# A minibinder for a Planctomycetia FHA domain-containing protein

The target is an FHA domain-containing protein from Planctomycetia.

Target sequence: MTLVLYDMLLNLQYPIPAKDIVVYGKEGGKECDVCVGTNKYDPTRTIDDEEKIVMNFVLSAVSHQHFIIDRRGVNEAGEGMVVKDLSRNGTFVSLEGGEFVKVERVVDGNFDSVAGLPITLGSRIRLGSESDHRLEVMTDVAASGVIEAFVSVRELMQEPAEEPKAKKKEKKKGFFGLFGR

Starting binder: SKYEATFKEKDFNGLVFEFLIFTDIETGDALIAVRNKRRYMVLYKHDGKYFFIGFYEDLSEDEIQDFLN

Modelled complex:
């Protein structure tokens, strides 16, 4: 049985590597061990352009180093994982069915500066204080089953109706140079 | 150039994102404004690539169209 983090908003799963300190965050400027908001850990999960756009929107509130899972106290049964915060917008933890409690922020990069909050199967991690972006500790089998079910339902559902309008406008050429992409 | 305006909603597990898209009908280039609540993310699509413009709050449709000028 392997535990993963299931992203309840983005319908993705992220590994929990067998490493003392695992840093989670969005891909980019600062290093993280596991990137949130990517399908690279589940290559069978395809993502369309609109999903990528939503992922980028959601990730704007996620820090490049947002939280850690401290596994130094993990026993042979895989128990003892603790969450500690690194983020700008906060990290919150709920035991299954409980209220979200704010995780104390690590001081000066010292992971022992705070006790953190424990997580187990069914625990949830919220990324930000007023965010709907939640991760749940699940087995890899359960997470994969949920992901596949949501992909199937979404393929059967119709999109909201488009409201096409035709307008004569000049193309904005200045935008091509703003971000160098 | 002539633009076609498209409005879409995308539901991501109960969280709704609204897309307002202005597409150049000759080139397929597009200005894309994505809204959740009061916050907008504005992008430009050119040759299949996306260019980030910025985050804004409480944009009107007219203000979004101003990015086309």
């Amino acid at each position: 049985m392997t535990l993963v983090l299931y992203d309840m908003l983005l319908n993705l799963q992220y590994p929990i590597p067998a490493k003392d300190i695992v840093v989670y965050g969005k891909e980019g400027g600062k290093e993280c061990d596991v990137c949130v908001g990517t399908n690279k850990y589940d290559p069978t999960r395809t993502i369309d352009d609109e999903e990528k756009i939503v992922m980028n929107f959601v990730l704007s509130a996620v820090s490049h180093q947002h939280f850690i899972i401290d596994r130094r106290g993990v026993n042979e049964a895989g128990e003892g994982m603790v969450v500690k915060d690194l983020s700008r917008n906060g990290t919150f933890v709920s035991l299954e069915g409980g209220e979200f409690v704010k995780v104390e922020r690590v001081v000066d990069g010292n992971f022992d500066s705070v006790a953190g909050l424990p997580i187990t199967l069914g625990s949830r991690i919220r990324l930000g204080s007023e965010s709907d972006h939640r991760l749940e500790v699940m087995t890899d089998v359960a997470a994969s089953g949920v992901i596949e079910a949501f992909v199937s339902v979404r393929e059967l559902m119709q999109e909201p109706a488009e409201e096409p309008k035709a307008k004569k406008k000049e193309k904005k050429k200045g935008f091509f140079g703003l971000f160098g992409r | 150039s002539k633009y076609e305006a498209t409005f879409k909603e995308k539901d991501f597990n109960g969280l709704v994102f609204e897309f307002l898209i202005f597409t150049d009908i000759e080139t397929g280039d597009a200005l894309i404004a994505v809204r959740n609540k009061r916050r907008y993310m504005v992008l430009y699509k050119h040759d299949g690539k996306y260019f980030f413009i910025g985050f804004y709050e409480d944009l009107s449709e007219d203000e979004i169209q101003d990015f086309l000028n």

All structures and outcomes here are computed rather than measured, with each effect judged by how a predicted interface scores.

## Across the binder's sheet

The first candidate is F7Y, on strand 1 of the starting design, which serves as the reference. The binder's Phe7 only grazes target Ala161 and Glu162. Predicted binding is essentially unchanged, and the swap is not kept. The tyrosine rests against target Lys167, apparently exchanging one marginal contact for another.

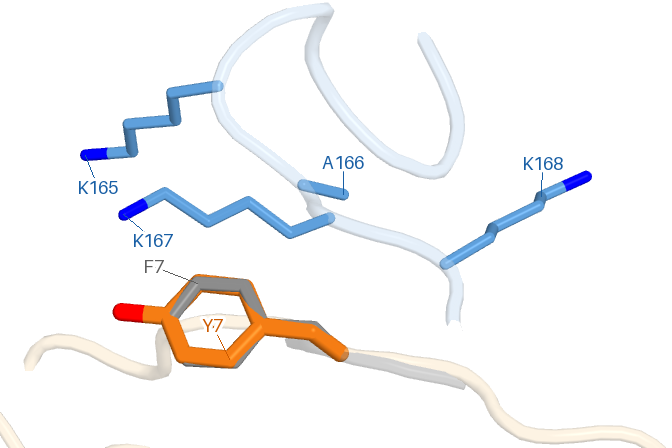
F7Y near target Lys165, Ala166, Lys167 and Lys168, with the old binder laid onto the new pose; in close-ups the old side chain is gray, the new one orange and target residues blue. Each close-up shows one of several predicted models, with close polar atoms joined by dashes; the text counts only contacts that most of the models share.

On strand 5, I53F replaces a binder isoleucine that has no consistent contact with the target. This candidate is inferior by the score and is dropped. The complex can no longer be placed with confidence, so there are no reliable contacts to explain the loss.

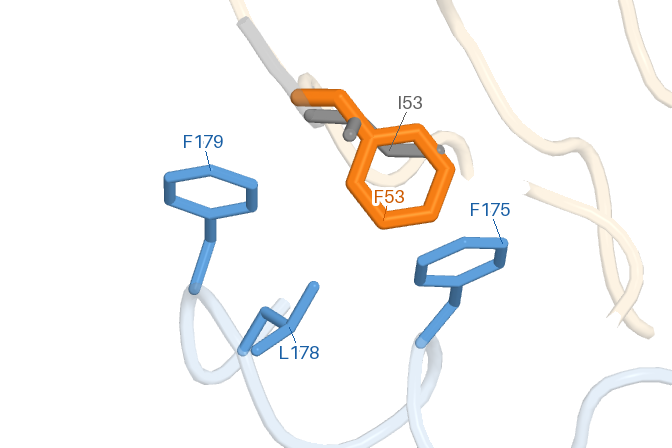
I53F laid onto the earlier design's pose, with target Phe175, Leu178 and Phe179.

The binder's Leu20, on strand 2, also lacks a regular partner, and L20Y makes it aromatic. Predicted binding is improved, and this candidate becomes the reference. Tyr20 lies against Phe175, Phe176 and Phe179 near the target's C terminus. The pose moves, and binder Phe22 also meets target Phe179. The broad tyrosine ring probably reaches a hydrophobic cluster that leucine could not engage.

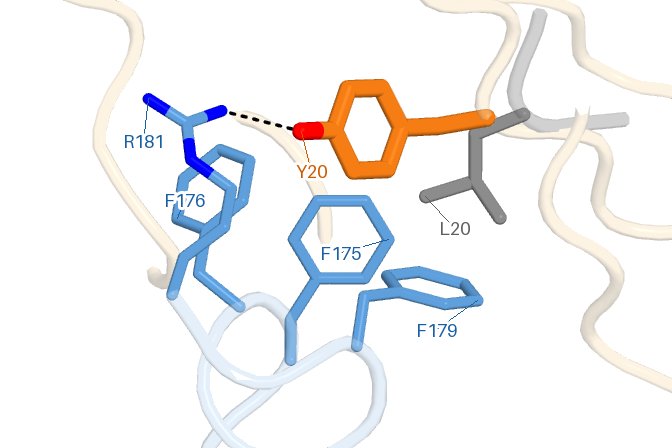
L20Y with target Phe175, Phe176, Phe179 and Arg181.

D29E lengthens the binder's Asp29, a strand 3 residue with no lasting target contact. The score is about level, so the reference stands. Although the binder repositions, Glu29 finds no partner either, and keeping the same charge off the interface seems to matter little.

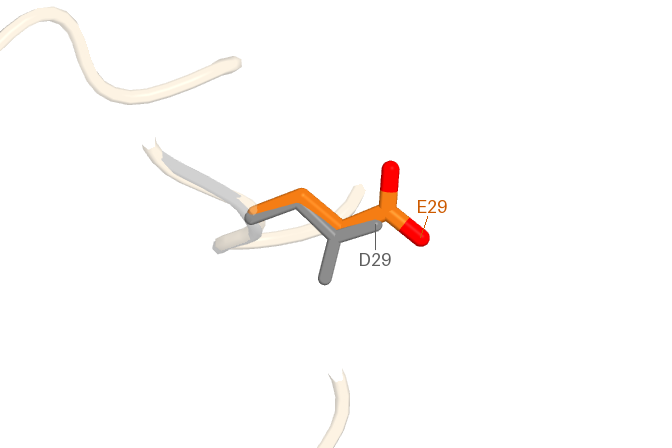
D29E with the old binder laid onto the new pose and no target residue close enough to draw.

R39N shortens and neutralizes the binder's Arg39 on strand 4, which leans on target Phe57 and hydrogen-bonds to target Ser60. Predicted binding is reduced, and arginine stays. Asn39 still touches Phe57 but loses the hydrogen bond, and in the altered pose binder Tyr50 no longer packs against target Asp49. Arginine's length likely lets it lie along the ring while delivering a donor to the serine.

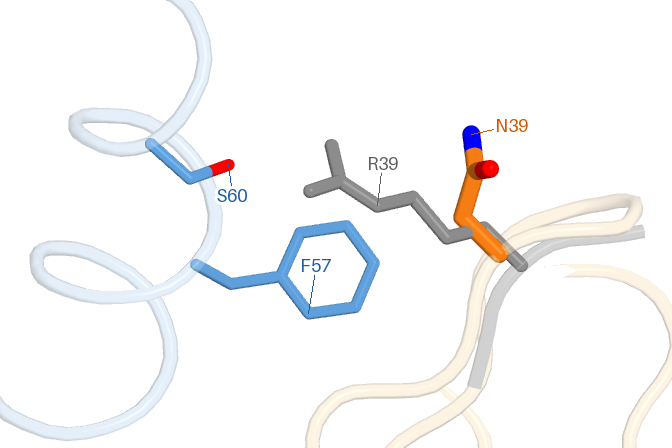
R39N beside target Phe57 and Ser60.

In a binder loop, E26F puts an aromatic ring in place of Glu26, which makes no persistent target contact. The swap leaves predicted binding much as it was and is set aside. The pose changes, but Phe26 remains unengaged, presumably because no target surface lies within reach.

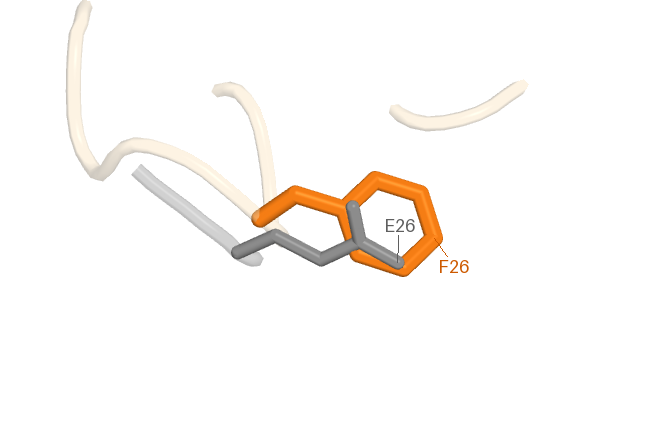
E26F with the old binder laid onto the new pose and no target residue within drawing range.

## Around target Glu50, and binder strand 2

The binder's Lys10, on strand 1, forms a salt bridge with target Glu50, and K10R keeps that positive charge in a different shape. Predicted binding is greatly improved, so Arg10 joins Tyr20 in the reference. The arginine bridges to both Asp48 and Glu50 of the target and packs against Glu50, as binder Lys8 now does too. Its broad guanidinium group probably serves neighboring carboxylates better than lysine's amine can. The gain comes despite the like charge of nearby target Arg154 and a lost hydrogen bond from binder Asn13 to the backbone of target Leu9.

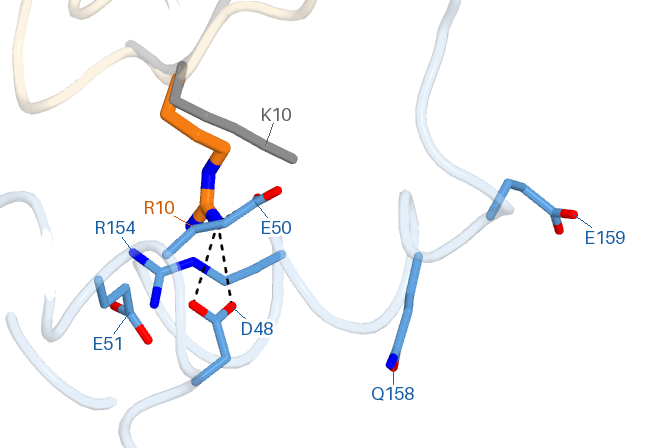
K10R among target Asp48, Glu50, Glu51 and Arg154.

Y20I puts a branched aliphatic chain in place of binder Tyr20, which now touches target Phe175 and Phe179. The candidate is inferior by the score, and tyrosine is retained. Ile20 holds no steady contact, the pose moves, and binder Ile64 leaves target Phe175. New contacts from binder Ser1 and Tyr3 to target Lys171 evidently do not compensate. Since neither leucine nor isoleucine engages the target here, ring shape and reach seem to count for more than hydrophobicity alone.

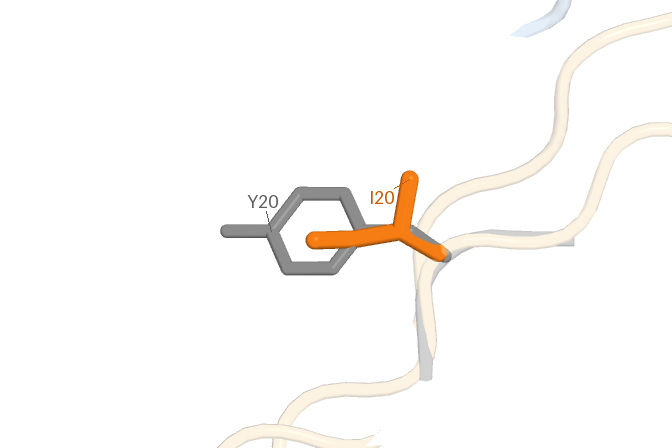
Y20I with the old binder laid onto the new pose and no target residue near enough to show.

F7Y+Y50N alters strands 1 and 5 together. Binder Phe7 just brushes target Glu162, while binder Tyr50 hydrogen-bonds to target Asp49 and packs against it and target Ile53. The pair is superior by the score, and both swaps are carried forward. Tyr7 meets target Phe179, and Asn50 keeps the hydrogen bond and the Ile53 contact. Binder Lys45 gains a salt bridge to target Asp49, and binder Phe12 reaches target Leu10. A smaller residue at position 50 may give the lysine room, but neither swap can take the credit: F7Y alone was neutral on an earlier background, and Y50N is untested alone.

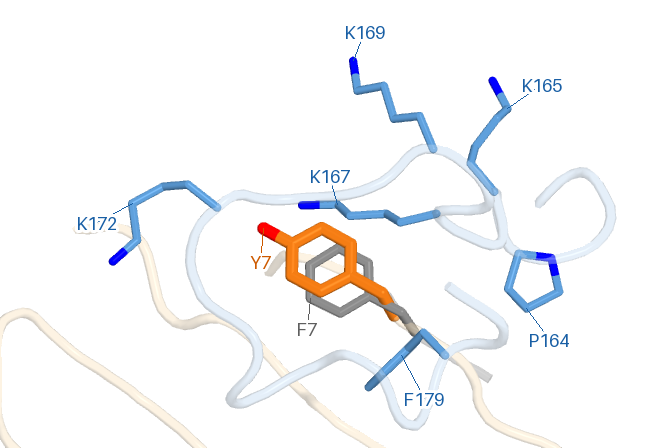
The F7Y swap of F7Y+Y50N, with target Pro164, Lys167, Lys172 and Phe179 among the residues drawn.

## Around target Leu9, Val54 and Phe57

F12Y adds a hydroxyl to the binder's Phe12, which sits on strand 1 against target Leu10, Glu51 and Val54. Predicted binding is sharply reduced, and the swap is rejected. Tyr12 keeps Glu51 and Val54 but loses Leu10, the binder moves, and its Arg10 gives up the salt bridge to target Asp48. The site may be too closely fitted to accept a polar group at the ring's tip.

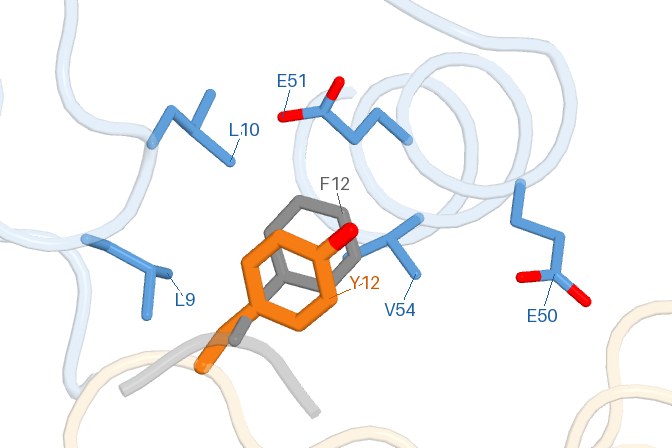
F12Y with target Leu9, Leu10, Glu50, Glu51 and Val54.

Nearby on strand 2, L15V trims the binder's Leu15, which contacts target Leu9 and Asp132. This candidate is superior by the score and takes over as the reference. Val15 touches the same residues, so the contacts do not explain the gain. Valine's preference for β-strands is one possible contribution.

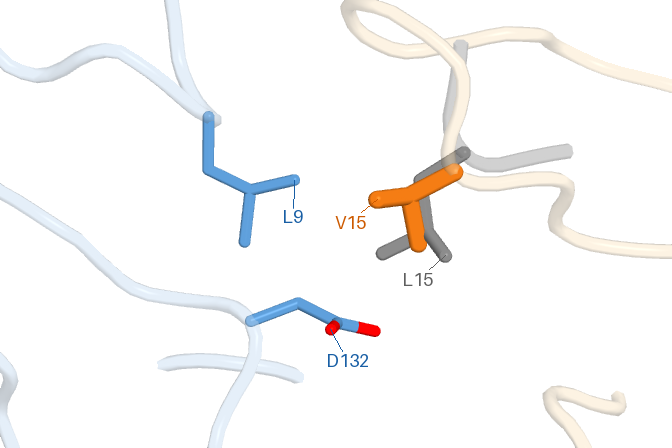
L15V beside target Leu9 and Asp132.

N13Q extends the binder's loop residue Asn13, which hydrogen-bonds to the backbone of target Met8. There is no appreciable change in predicted binding, and asparagine remains. In a shifted pose, Gln13 instead hydrogen-bonds to target Tyr6 and rests on target Phe150, which looks like an even trade.

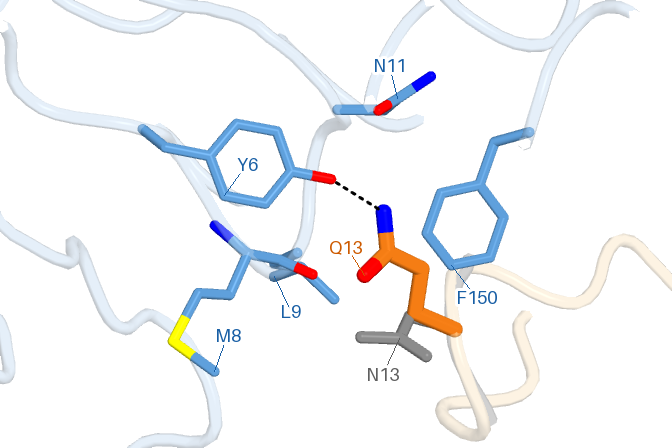
N13Q with target Tyr6, Met8, Leu9, Asn11 and Phe150.

On strand 3, V34Y enlarges the binder's Val34, which sits against target Phe57. The candidate is far inferior by the score and is discarded. No trustworthy pose emerges, so new contacts cannot be assigned. A plausible reading is that tyrosine crowds the space that valine leaves for the target's ring.

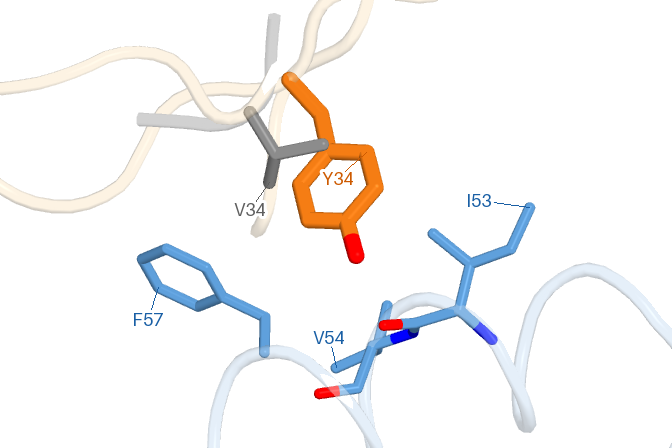
V34Y with target Ile53, Val54 and Phe57.

F12I+L59I changes binder Phe12, now against target Leu9, Glu51 and Val54, along with binder Leu59, a loop residue that skims target Phe179. Together they greatly reduce predicted binding, and neither is kept. Ile12 loses Glu51, while Ile59 meets target Phe175. The pose moves: binder Arg10 and Arg39 stop packing against target Glu50 and Phe57, respectively, and binder Lys45 loses its bridge to target Asp49. Binder Asn13 regains its bond to the target's Leu9 backbone. The scattered losses suggest poorer seating, but this candidate alone cannot show which swap is responsible.

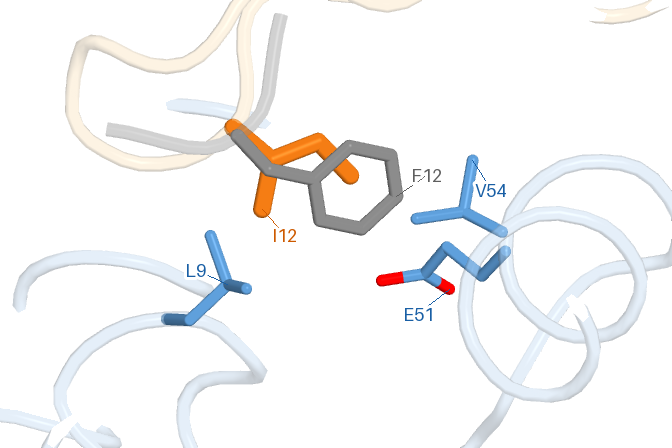
The F12I swap of F12I+L59I, with target Leu9, Glu51 and Val54.

F12I by itself removes the same ring from target Leu9, Glu51 and Val54. It too is far inferior by the score, so this swap suffices for a large loss, and Phe12 stays. Ile12 again touches only Leu9 and Val54. The binder's Lys45 bridge disappears, and its Asn50 releases target Asp49 and Ile53, though binder Asn13 gains contacts with target Leu9 and binder Met41 with target Asn56. Taken with F12Y, this suggests that a flat, wholly nonpolar ring here helps hold the polar contacts elsewhere in register.

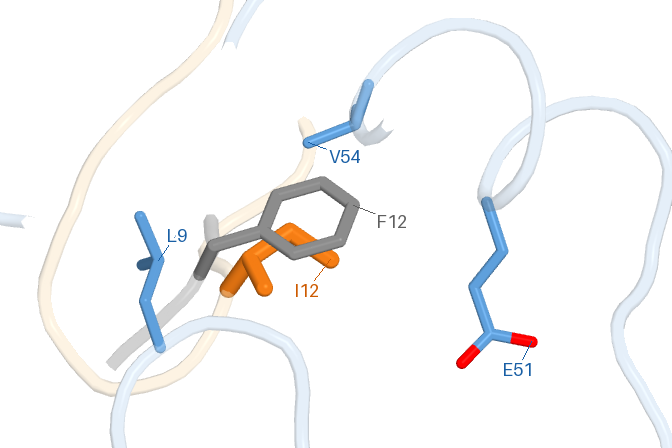
F12I alone, with target Leu9, Glu51 and Val54.

## The loop before the binder's helix, and strand 4

S60W places a large indole at the binder's Ser60, a loop residue in glancing contact with target Phe179. Predicted binding is reduced, and the reference holds. Trp60 does settle against Phe179, and in the new pose binder Thr6 meets target Pro164 while binder Leu31 meets target Phe175 and Phe176. However, binder Tyr20 comes off target Phe175, and binder Arg39 off target Phe57. The displaced contacts are probably worth more than the new ones.

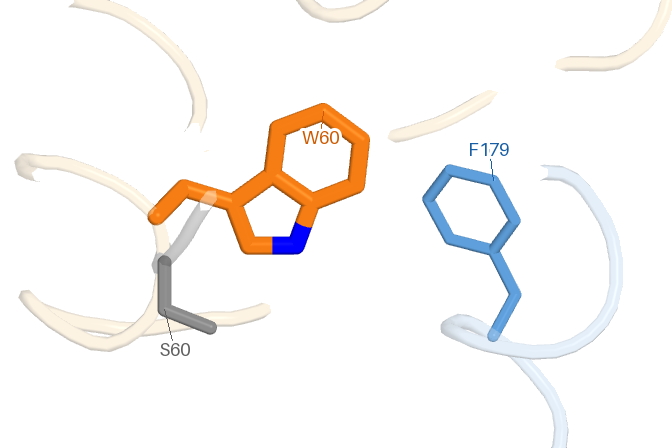
S60W near target Phe179, with the old binder laid onto the new pose.

L43I moves the branch point of the binder's Leu43, which touches target Ile53 from strand 4. By the score the candidate is on a par with the reference, and it is not adopted. Ile43 keeps that contact, and binder Met41 picks up target Asn56. Either aliphatic shape appears adequate here.

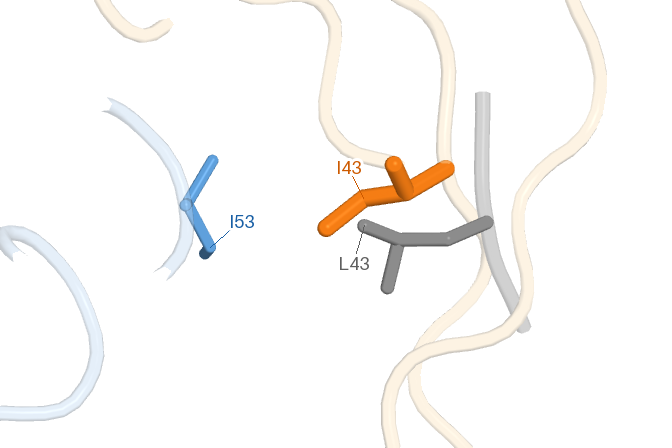
L43I beside target Ile53.

On the same strand, Y40F removes the hydroxyl from binder Tyr40, which scarcely reaches target Phe57. Predicted binding is effectively unchanged, and tyrosine stays. Phe40 makes the same faint contact, suggesting that the hydroxyl adds little to the interface.

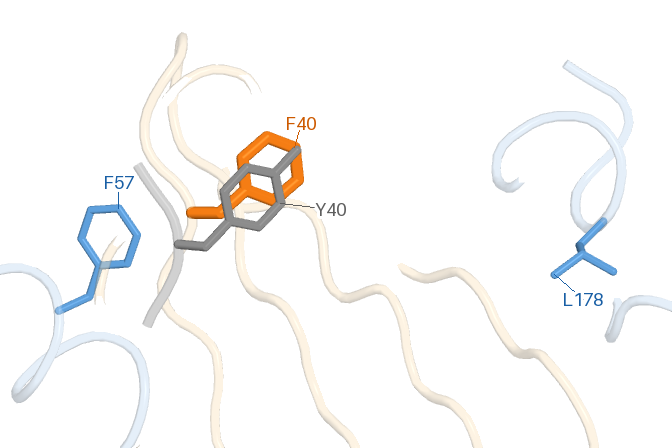
Y40F with target Phe57 and Leu178.

## The whole interface

The best design carries F7Y+K10R+L15V+L20Y+Y50N. Its predicted binding is greatly improved over the start, and its interface is modelled with confidence.

Final binder: SKYEATYKERDFNGVVFEFYIFTDIETGDALIAVRNKRRYMVLYKHDGKNFFIGFYEDLSEDEIQDFLN

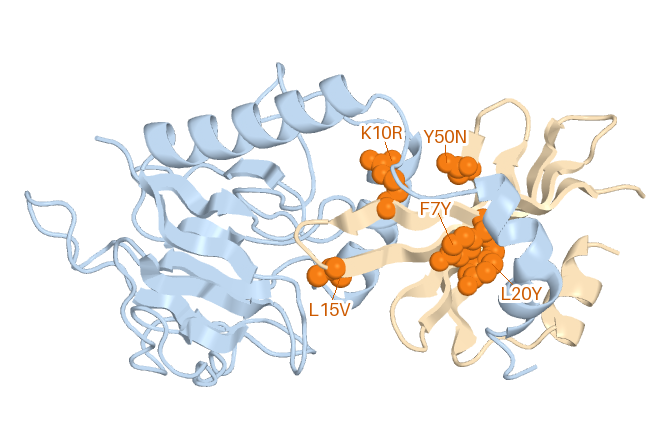
The final complex, with the target pale blue, the binder pale orange and the side chains that differ from the start as orange spheres.

The predictions favor a hydrophobic sheet face against the target helix bearing Ile53, Val54 and Phe57. Binder Phe12, Phe17, Phe19, Val34, Met41, Leu43 and Phe55 supply it, though several of these are never varied. Among the residues tried, phenylalanine is strongly preferred at position 12 and compact valine at 34. Valine also outscores leucine at 15, while 43 accepts leucine or isoleucine.

Around that face, they favor long basic side chains: binder Arg10 toward target Asp48 and Glu50, and binder Arg39 across target Phe57 to Ser60. Binder Lys8 also pairs with target Glu50, and binder Lys45 and Asn50 engage target Asp49. The target's C-terminal hydrophobic patch is best served by an aromatic ring at binder position 20. In the final model Tyr20 touches target Phe175 and Leu178, with binder Phe22, Glu61 and Ile64 covering more of the patch.

The predictions argue against a hydroxyl or an aliphatic replacement at binder position 12, a shorter side chain at 39, and bulky aromatics at 34, 53 or 60. Swaps at the unengaged positions 26 and 29 bring no predicted benefit, and new contacts elsewhere seem to help only when the established ones largely survive.